# Shaping an antibody against a death-on-curing toxin

Our target is a death-on-curing family toxin from a type II toxin-antitoxin system of Alphaproteobacteria.

Its sequence is: MAIKGRTGILSEAGLQSALDRPYSGYYRPIYAKAAALVESLTQNHGFLDGNKRTAVALMFLMLHRSRYSLGSNDDEIERMVIAAATGDMRFEALKAWFKASIMSFDEIFDGQDG

We start from this antibody Fv: VH: QVQLVQSGAEVKKPGSSVKVSCKASGGIKKNYVISWVRQAPGQGLEWMGWIRPKYGTANYAQKFQGRVIITADESSNTAYMELNSLKSEDTAVYYCAKVRLDLDRAQGRPRLTAMDIWGQGTMVTVSS VL: DIVLTQTPLSLPVSLGDQASISCRSSQSLSDIYGGSNLHWYLQKPGQSPKLLIYKVSKRASGVPDRFSGSGSGTDFTLKISRVEAEDLGVYFCSQADSNWRFTFGAGTKLELK

The predicted pose of the binder on its target:
Amino acid sequence: MAIKGRTGILSEAGLQSALDRPYSGYYRPIYAKAAALVESLTQNHGFLDGNKRTAVALMFLMLHRSRYSLGSNDDEIERMVIAAATGDMRFEALKAWFKASIMSFDEIFDGQDG
Amino acid sequence: QVQLVQSGAEVKKPGSSVKVSCKASGGIKKNYVISWVRQAPGQGLEWMGWIRPKYGTANYAQKFQGRVIITADESSNTAYMELNSLKSEDTAVYYCAKVRLDLDRAQGRPRLTAMDIWGQGTMVTVSS
Amino acid sequence: DIVLTQTPLSLPVSLGDQASISCRSSQSLSDIYGGSNLHWYLQKPGQSPKLLIYKVSKRASGVPDRFSGSGSGTDFTLKISRVEAEDLGVYFCSQADSNWRFTFGAGTKLELK
């Protein structure tokens, strides 16, 4: 998969490293894995605003494979990704954000029609 | 079955504040969303804001930004709506409602959809 | 903000009539696959609103099949095939956007002639 960034092409090695980090054994809960992924993706050399959509898509892919999603709206997610990219939110802040936002698939369908 | 029970009616003077409570019972899940909606006599429904009690995060309609504070006590499954600087036009029935959280199949993202369970309403009358 | 315009504001009927209520939005409510986050509520006299139809056409639990919803884009319709006395009241359409902000139509009062 070719991902374009500021220099035209996001580093494949940097992307692979970001995708590998969550599963290195240091990040047990899913919200820690998500924080590691997003931090690594947004700190990747060549990451630009045009890559925000790709970072969000990869984040959701990882969460959904683990049967989770986020109870956050689109503006909240975008602000988080921007803060990660600018360095305003680093790993511990990102982990706290994901811990507050994560939802299991069972929680998402909370529509009891009673 | 989930039920929302609100605090009783209130009569307030202009310039004062009111705080209405909304207690959820009957097995509500911890990651739920409570919305607040008001209805002036003979009028339609007006959304004020919502809160996710597990996280304490709230969002407000622009009309009420700066005048409304929505909070929650997760341990008691109770949400609160406080409206400040009351005016006569704030006379209304105030409802809390649980919002349905569904997965958007097109994007795989959660979306707030419909308000599927409503409290009984709390009449707030603002008069001198 | 998304504005929802309901027509008519008052709908006099006889029991057994068909009824049709329109809700038009100021901008398209379609997502990328054509679904819409538009809902219908009924408020009977002296009661809280109750959910009837969510996501355009899905009936809430316990809602009779004489209620149906349809529409796309900017135009949505609630239909009642045979009005019963318990159906009288005010009908509101509502939408929730991608930032979880809600708006309501002004309401349509379904009342006896």
């Amino acid at each position: 998969m070719a991902i374009k960034g500021r220099t035209g092409i996001l580093s494949e090695a940097g992307l692979q490293s970001a995708l590998d980090r969550p599963y290195s054994g240091y990040y047990r809960p899913i919200y820690a894995k998500a924080a590691a992924l997003v931090e690594s993706l947004t700190q990747n050399h060549g990451f630009l605003d045009g890559n925000k959509r790709t970072a969000v898509a990869l984040m959701f892919l990882m969460l959904h494979r683990s049967r989770y999603s986020l109870g956050s709206n689109d503006d909240e997610i975008e602000r988080m990704v921007i803060a990660a990219a600018t360095g305003d939110m680093r790993f511990e802040a990102l982990k706290a954000w994901f811990k507050a936002s994560i939802m299991s698939f069972d929680e998402i369908f909370d529509g009891q029609d009673g | 079955q989930v039920q929302l029970v609100q605090s009783g009616a209130e009569v307030k003077k202009p310039g004062s504040s009111v705080k209405v409570s909304c207690k959820a019972s009957g097995g509500i899940k911890k990651n739920y969303v409570i919305s607040w909606v008001r209805q002036a006599p003979g009028q339609g429904l007006e959304w004020m804001g919502w809160i996710r009690p597990k996280y304490g995060t709230a969002n407000y309609a622009q009309k009420f930004q700066g005048r409304v504070i929505i909070t929650a006590d997760e341990s008691s499954n109770t949400a609160y709506m406080e409206l400040n600087s009351l005016k006569s036009e704030d006379t209304a029935v105030y409802y809390c409602a649980k919002v349905r959280l569904d997965l958007d199949r097109a994007q795989g993202r959660p979306r707030l959809t419909a308000m599927d369970i409503w409290g009984q309403g709390t009449m707030v009358t603002v008069s001198s | 903000d998304i504005v929802l315009t309901q027509t008519p504001l008052s709908l006099p009927v006889s029991l057994g009539d068909q009824a049709s209520i329109s809700c038009r939005s100021s901008q398209s409510l379609s997502d990328i696959y054509g679904g819409s986050n538009l809902h219908w509520y009924l408020q009977k006299p002296g009661q809280s609103p109750k959910l009837l139809i969510y996501k355009v056409s899905k009936r809430a639990s316990g809602v009779p099949d004489r209620f149906s919803g349809s529409g796309s884009g900017t135009d949505f319709t609630l239909k009642i095939s045979r009005v019963e006395a318990e159906d009288l009241g005010v009908y509101f359409c509502s939408q929730a956007d991608s930032n979880w902000r809600f708006t309501f139509g002004a309401g349509t009062k379904l009342e006896l002639k």

The site includes helical surfaces around F60, H64 and I108, strand residues such as L70 and M103, and acidic patches at D74 and toward the C terminus. Antibody residues always carry VH or VL here, and unlabeled residues belong to the toxin. Numbering runs sequentially along each chain.

All structures are models, and their effects on binding are estimates that no experiment has tested.

## 1. VH R100→Y, VH G108→A and VL S61→D

With these three mutations, predicted binding is essentially unchanged. In CDR-H3, VH Y100 trades a salt bridge to D113 for packing against Q112 and D113, while VH A108 rests against H64 and F105. VL position 61 makes no lasting contact either way. Gains and losses may cancel, and the starting Fv remains our working design.

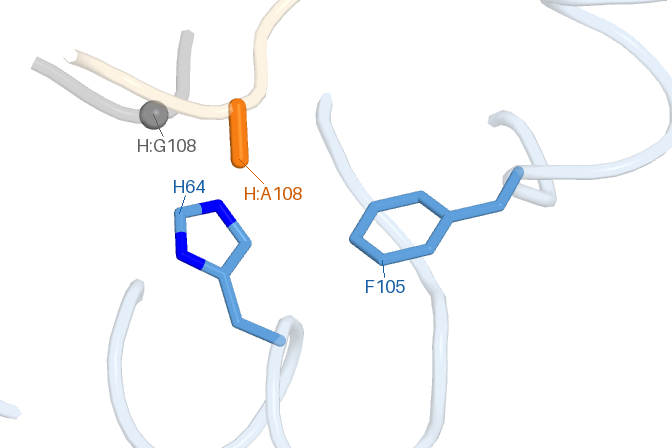
VH G108→A beside H64 and F105, with the old residue gray, the new one orange and the toxin's residues blue. Each close-up shows one of several predicted models, with close polar atoms joined by dashes; the discussion ignores those that don't recur across predictions.

## 2. VH R109→S

VH R109→S is predicted to bind better, and we keep it. Arginine lies against F60 and forms a salt bridge with D74. Serine retains F60, adds L70 and hydrogen-bonds to the S72 backbone. Meanwhile VH R105 picks up D74, so the benefit may come from the surrounding loop rearranging.

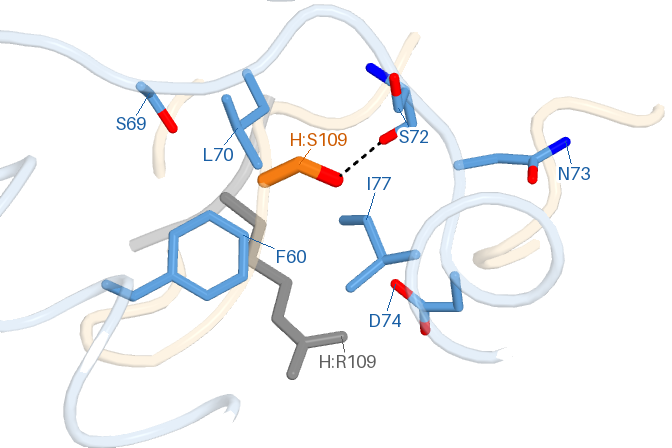
VH R109→S near F60, L70, S72 and D74.

## 3. VH P110→V

The design with VH P110→V ranks higher and becomes the working design. Proline touches S69 and I108. Valine sits against L70, G71 and I108, and its backbone hydrogen-bonds to that of L70. Unlike proline, valine has a backbone NH and favors extended conformations, which plausibly suits this strand, although some polar contacts elsewhere disappear.

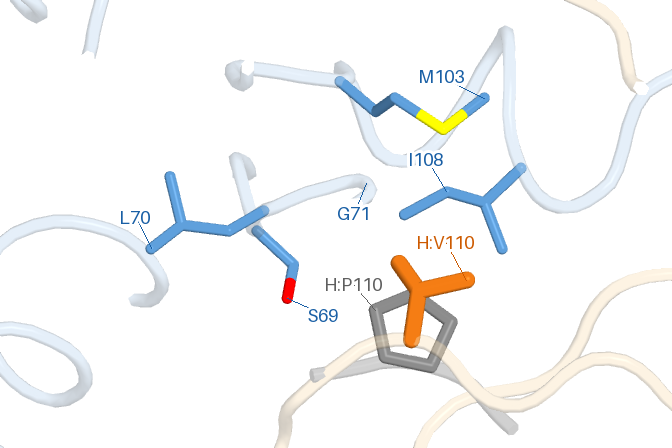
VH P110→V among S69, L70, G71, M103 and I108.

## 4. VH V110→Y

Predicted binding is sharply reduced by VH V110→Y. Valine fits against L70, G71 and I108, but the tyrosine variant cannot be placed reliably, so we have no new contacts to interpret. The ring may simply be too large. Valine stays.

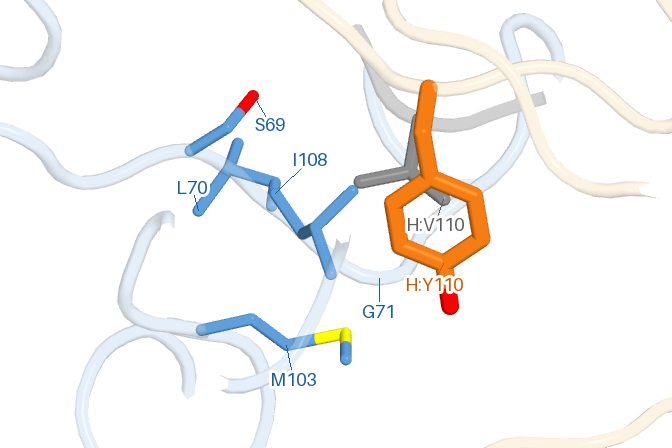
VH V110→Y shown with L70, G71, M103 and I108.

## 5. VH L101→N

VH L101→N is predicted to weaken binding. Leucine covers M103 and I108. Asparagine stays against I108 and hydrogen-bonds to its backbone, but loses M103, and contacts to G71 and D110 drop away elsewhere. A polar amide seems a poor match for this nonpolar patch, and we retain leucine.

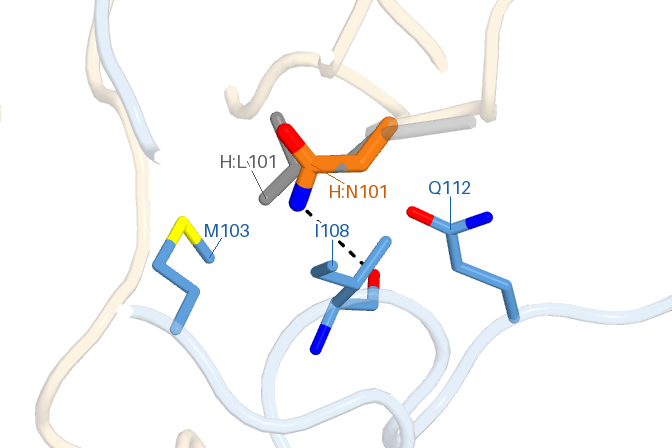
VH L101→N beside M103, I108 and Q112.

## 6. VH G108→L

With VH G108→L, predicted binding is improved. Glycine offers only backbone hydrogen bonds, to H64 and S69. Leucine keeps the S69 bond and lays its side chain across F60, L61 and H64. Burying this largely hydrophobic helix face probably explains the gain, though CDR-L3 also forms new hydrogen bonds to D74. We carry leucine forward.

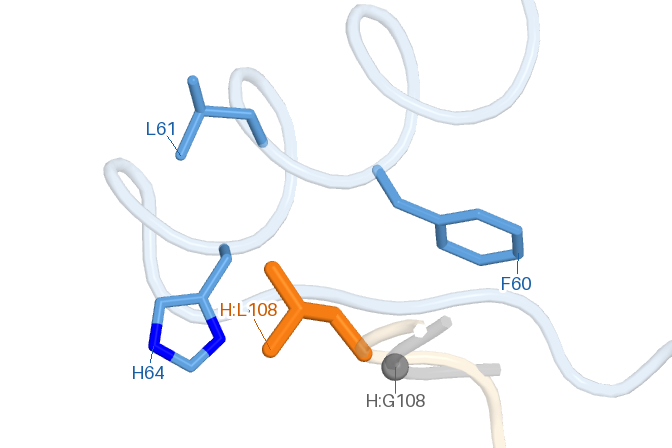
VH G108→L with F60, L61 and H64.

## 7. VH K29→P

VH K29→P ranks about level with the working design. This CDR-H1 position loses its salt bridge to D110 but still touches that residue, suggesting that the charge pair contributes little. We do not adopt the mutation at this step.

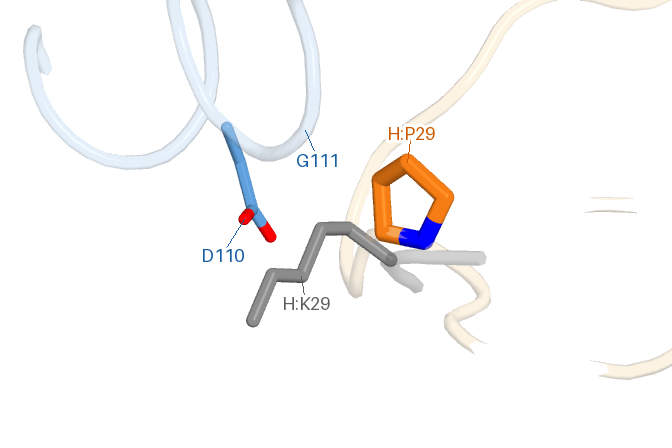
VH K29→P near D110 and G111.

## 8. VH K29→P, VH Q107→S and VH S109→R

Together, these mutations are predicted to strengthen binding, and all three enter the working design. VH R109 keeps the F60 contact and regains its salt bridge to D74. VH S107 only grazes the toxin, as glutamine does. VH P29 again gives up a salt bridge, while the neighboring VH K30 backbone gains a hydrogen bond to D110.

Notice that removing this same arginine is favorable in step 2. The loop has since changed, so its preference may depend on context. Proline alone is neutral in step 7, and we cannot credit any single mutation here.

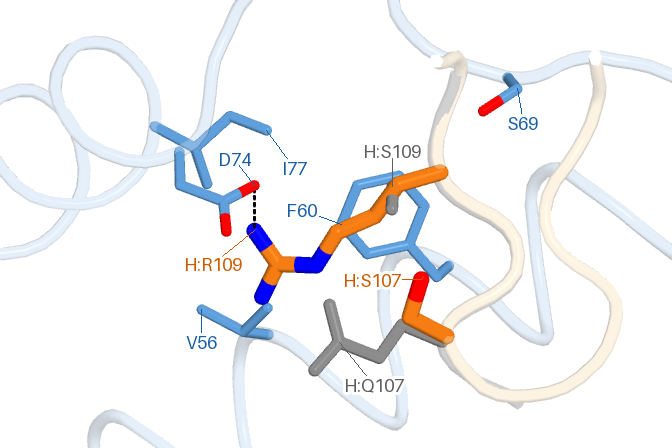
VH S109→R and VH Q107→S with V56, F60, S69, D74 and I77.

## 9. VH K30→S, VH A58→T and VL S98→R

This combination leaves predicted binding about the same. VL R98 preserves the backbone hydrogen bond with D74 and adds a salt bridge, whereas VH S30 loses the bond to D110. VH position 58 has no stable contact before or after. D74 already pairs with two arginines, so another may add little. We keep none of these mutations.

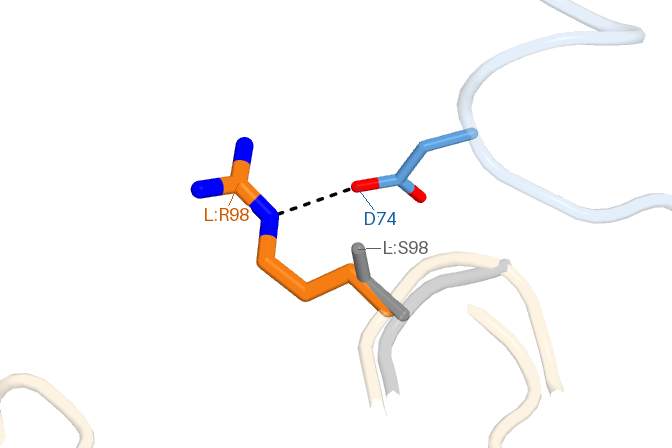
VL S98→R beside D74.

## 10. VH K98→I, VH S107→R and VL S61→Q

The ranking hardly moves with these three mutations. VH R107 turns a glancing contact with F60 into a salt bridge with D74, but VH R111 loses its own, as though the arginines compete. The other two mutations remove only faint contacts with Q112 and D113. The working design stands.

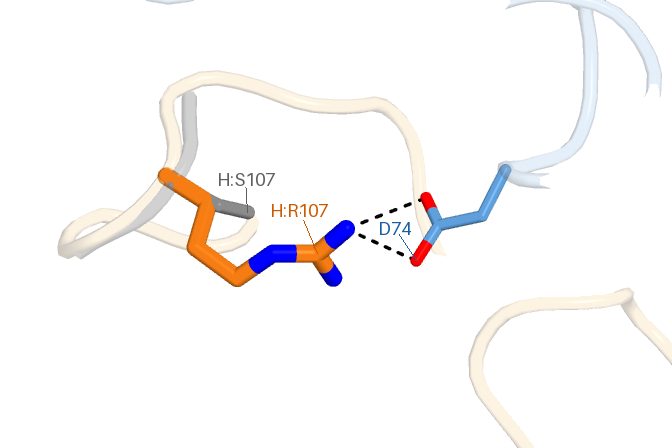
VH S107→R near D74.

## 11. VL R101→V

Predicted binding is effectively unchanged by VL R101→V. Neither side chain engages the toxin consistently, which probably explains why losing the charge is tolerated. Arginine remains.

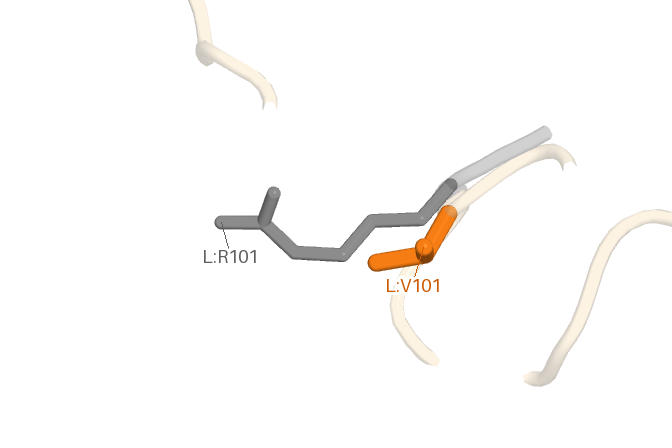
VL R101→V, with no toxin residue near enough to draw.

## 12. VH L101→I, VH R109→I and VH R111→E

This triple mutant is predicted to bind far worse, and we discard it. VH I101 holds M103 but loses I108 and the hydrogen bond to Q112. VH I109 still touches F60, yet the salt bridges from both positions VH 109 and VH 111 to D74 vanish. CDR-H1 also loses contacts with E107 and D110.

VH E111 finds no steady partner and may be repelled by D74. Lost charge complementarity is a likely cause, though we cannot separate the three effects.

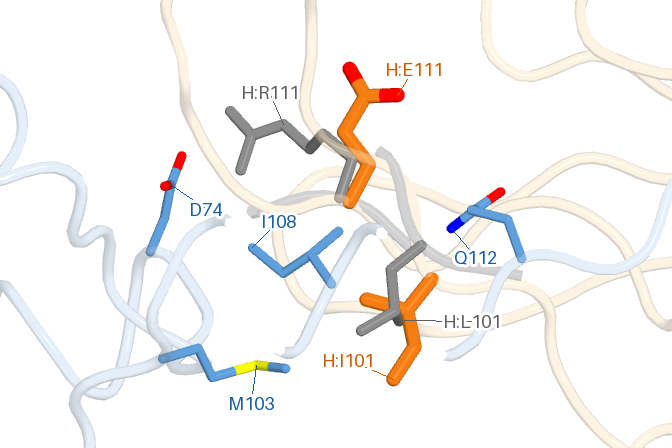
VH L101→I and VH R111→E with D74, M103, I108 and Q112.

## 13. VH K30→S, VH T113→S and VL S98→R

These mutations produce no clear shift in predicted binding. VH S30 again loses the D110 hydrogen bond, and VH position 113 has no persistent contact in either form. This time VL R98 merely rests against D74, without the backbone bond or a salt bridge, so its pairing in step 9 looks unreliable. We leave all three behind.

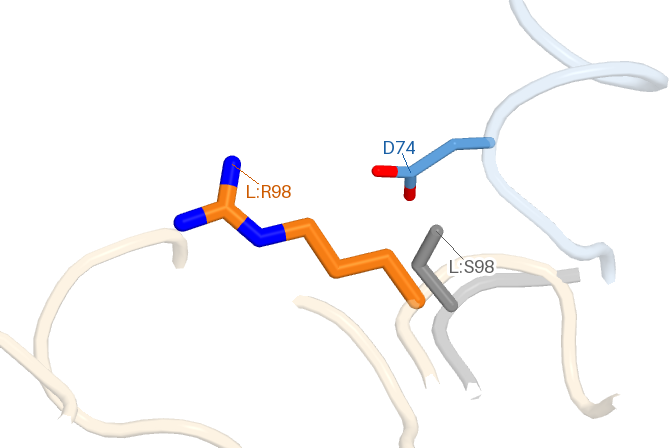
VL S98→R shown with D74.

## 14. VL W100→F

VL W100→F ranks about the same as the working design. Phenylalanine lies along G71, S72 and N73 just as tryptophan does, suggesting that a smaller aromatic face suffices for this loop. Tryptophan stays.

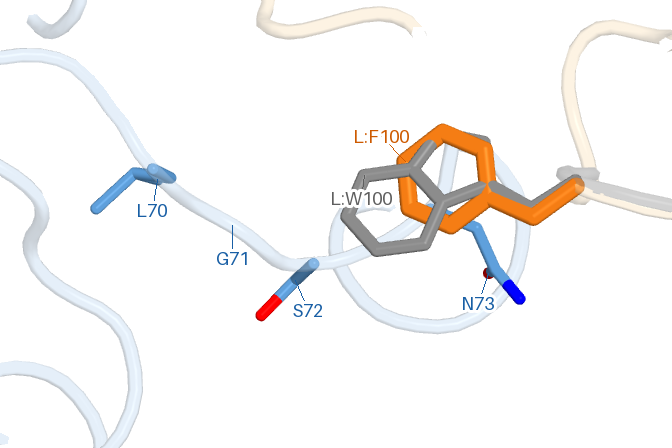
VL W100→F alongside L70, G71, S72 and N73.

## What the predictions favor

The best design overall comes from step 8 and ranks far higher than the start. It carries VH K29→P, VH Q107→S, VH G108→L and VH P110→V, with VH R109 restored and VL unchanged.

Its sequence is: VH: QVQLVQSGAEVKKPGSSVKVSCKASGGIPKNYVISWVRQAPGQGLEWMGWIRPKYGTANYAQKFQGRVIITADESSNTAYMELNSLKSEDTAVYYCAKVRLDLDRASLRVRLTAMDIWGQGTMVTVSS VL: DIVLTQTPLSLPVSLGDQASISCRSSQSLSDIYGGSNLHWYLQKPGQSPKLLIYKVSKRASGVPDRFSGSGSGTDFTLKISRVEAEDLGVYFCSQADSNWRFTFGAGTKLELK

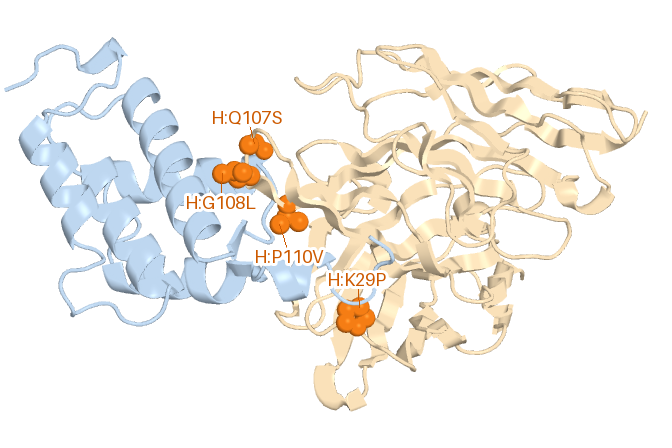
The final complex, with the toxin pale blue, the antibody pale orange and side chains that differ from the start as orange spheres.

So what does this toxin want? The predictions favor a CDR-H3 with well-sized hydrophobic side chains: VH L108 against F60, L61 and H64, a compact VH V110 beside L70, and VH L101 over M103 and I108. In this loop they also favor positive charge facing D74, supplied by VH R109 and VH R111, although that evidence comes from combined mutations. Around the core, CDR-H1 meets E107 and D110, and either tryptophan or phenylalanine at VL 100 covers the G71 to N73 loop.

Extra arginines near D74 bring no evident predicted gain. The models argue against a bulky ring at VH 110, a polar amide at VH 101 and, less directly, trading the basic partners of D74 for neutral or acidic ones.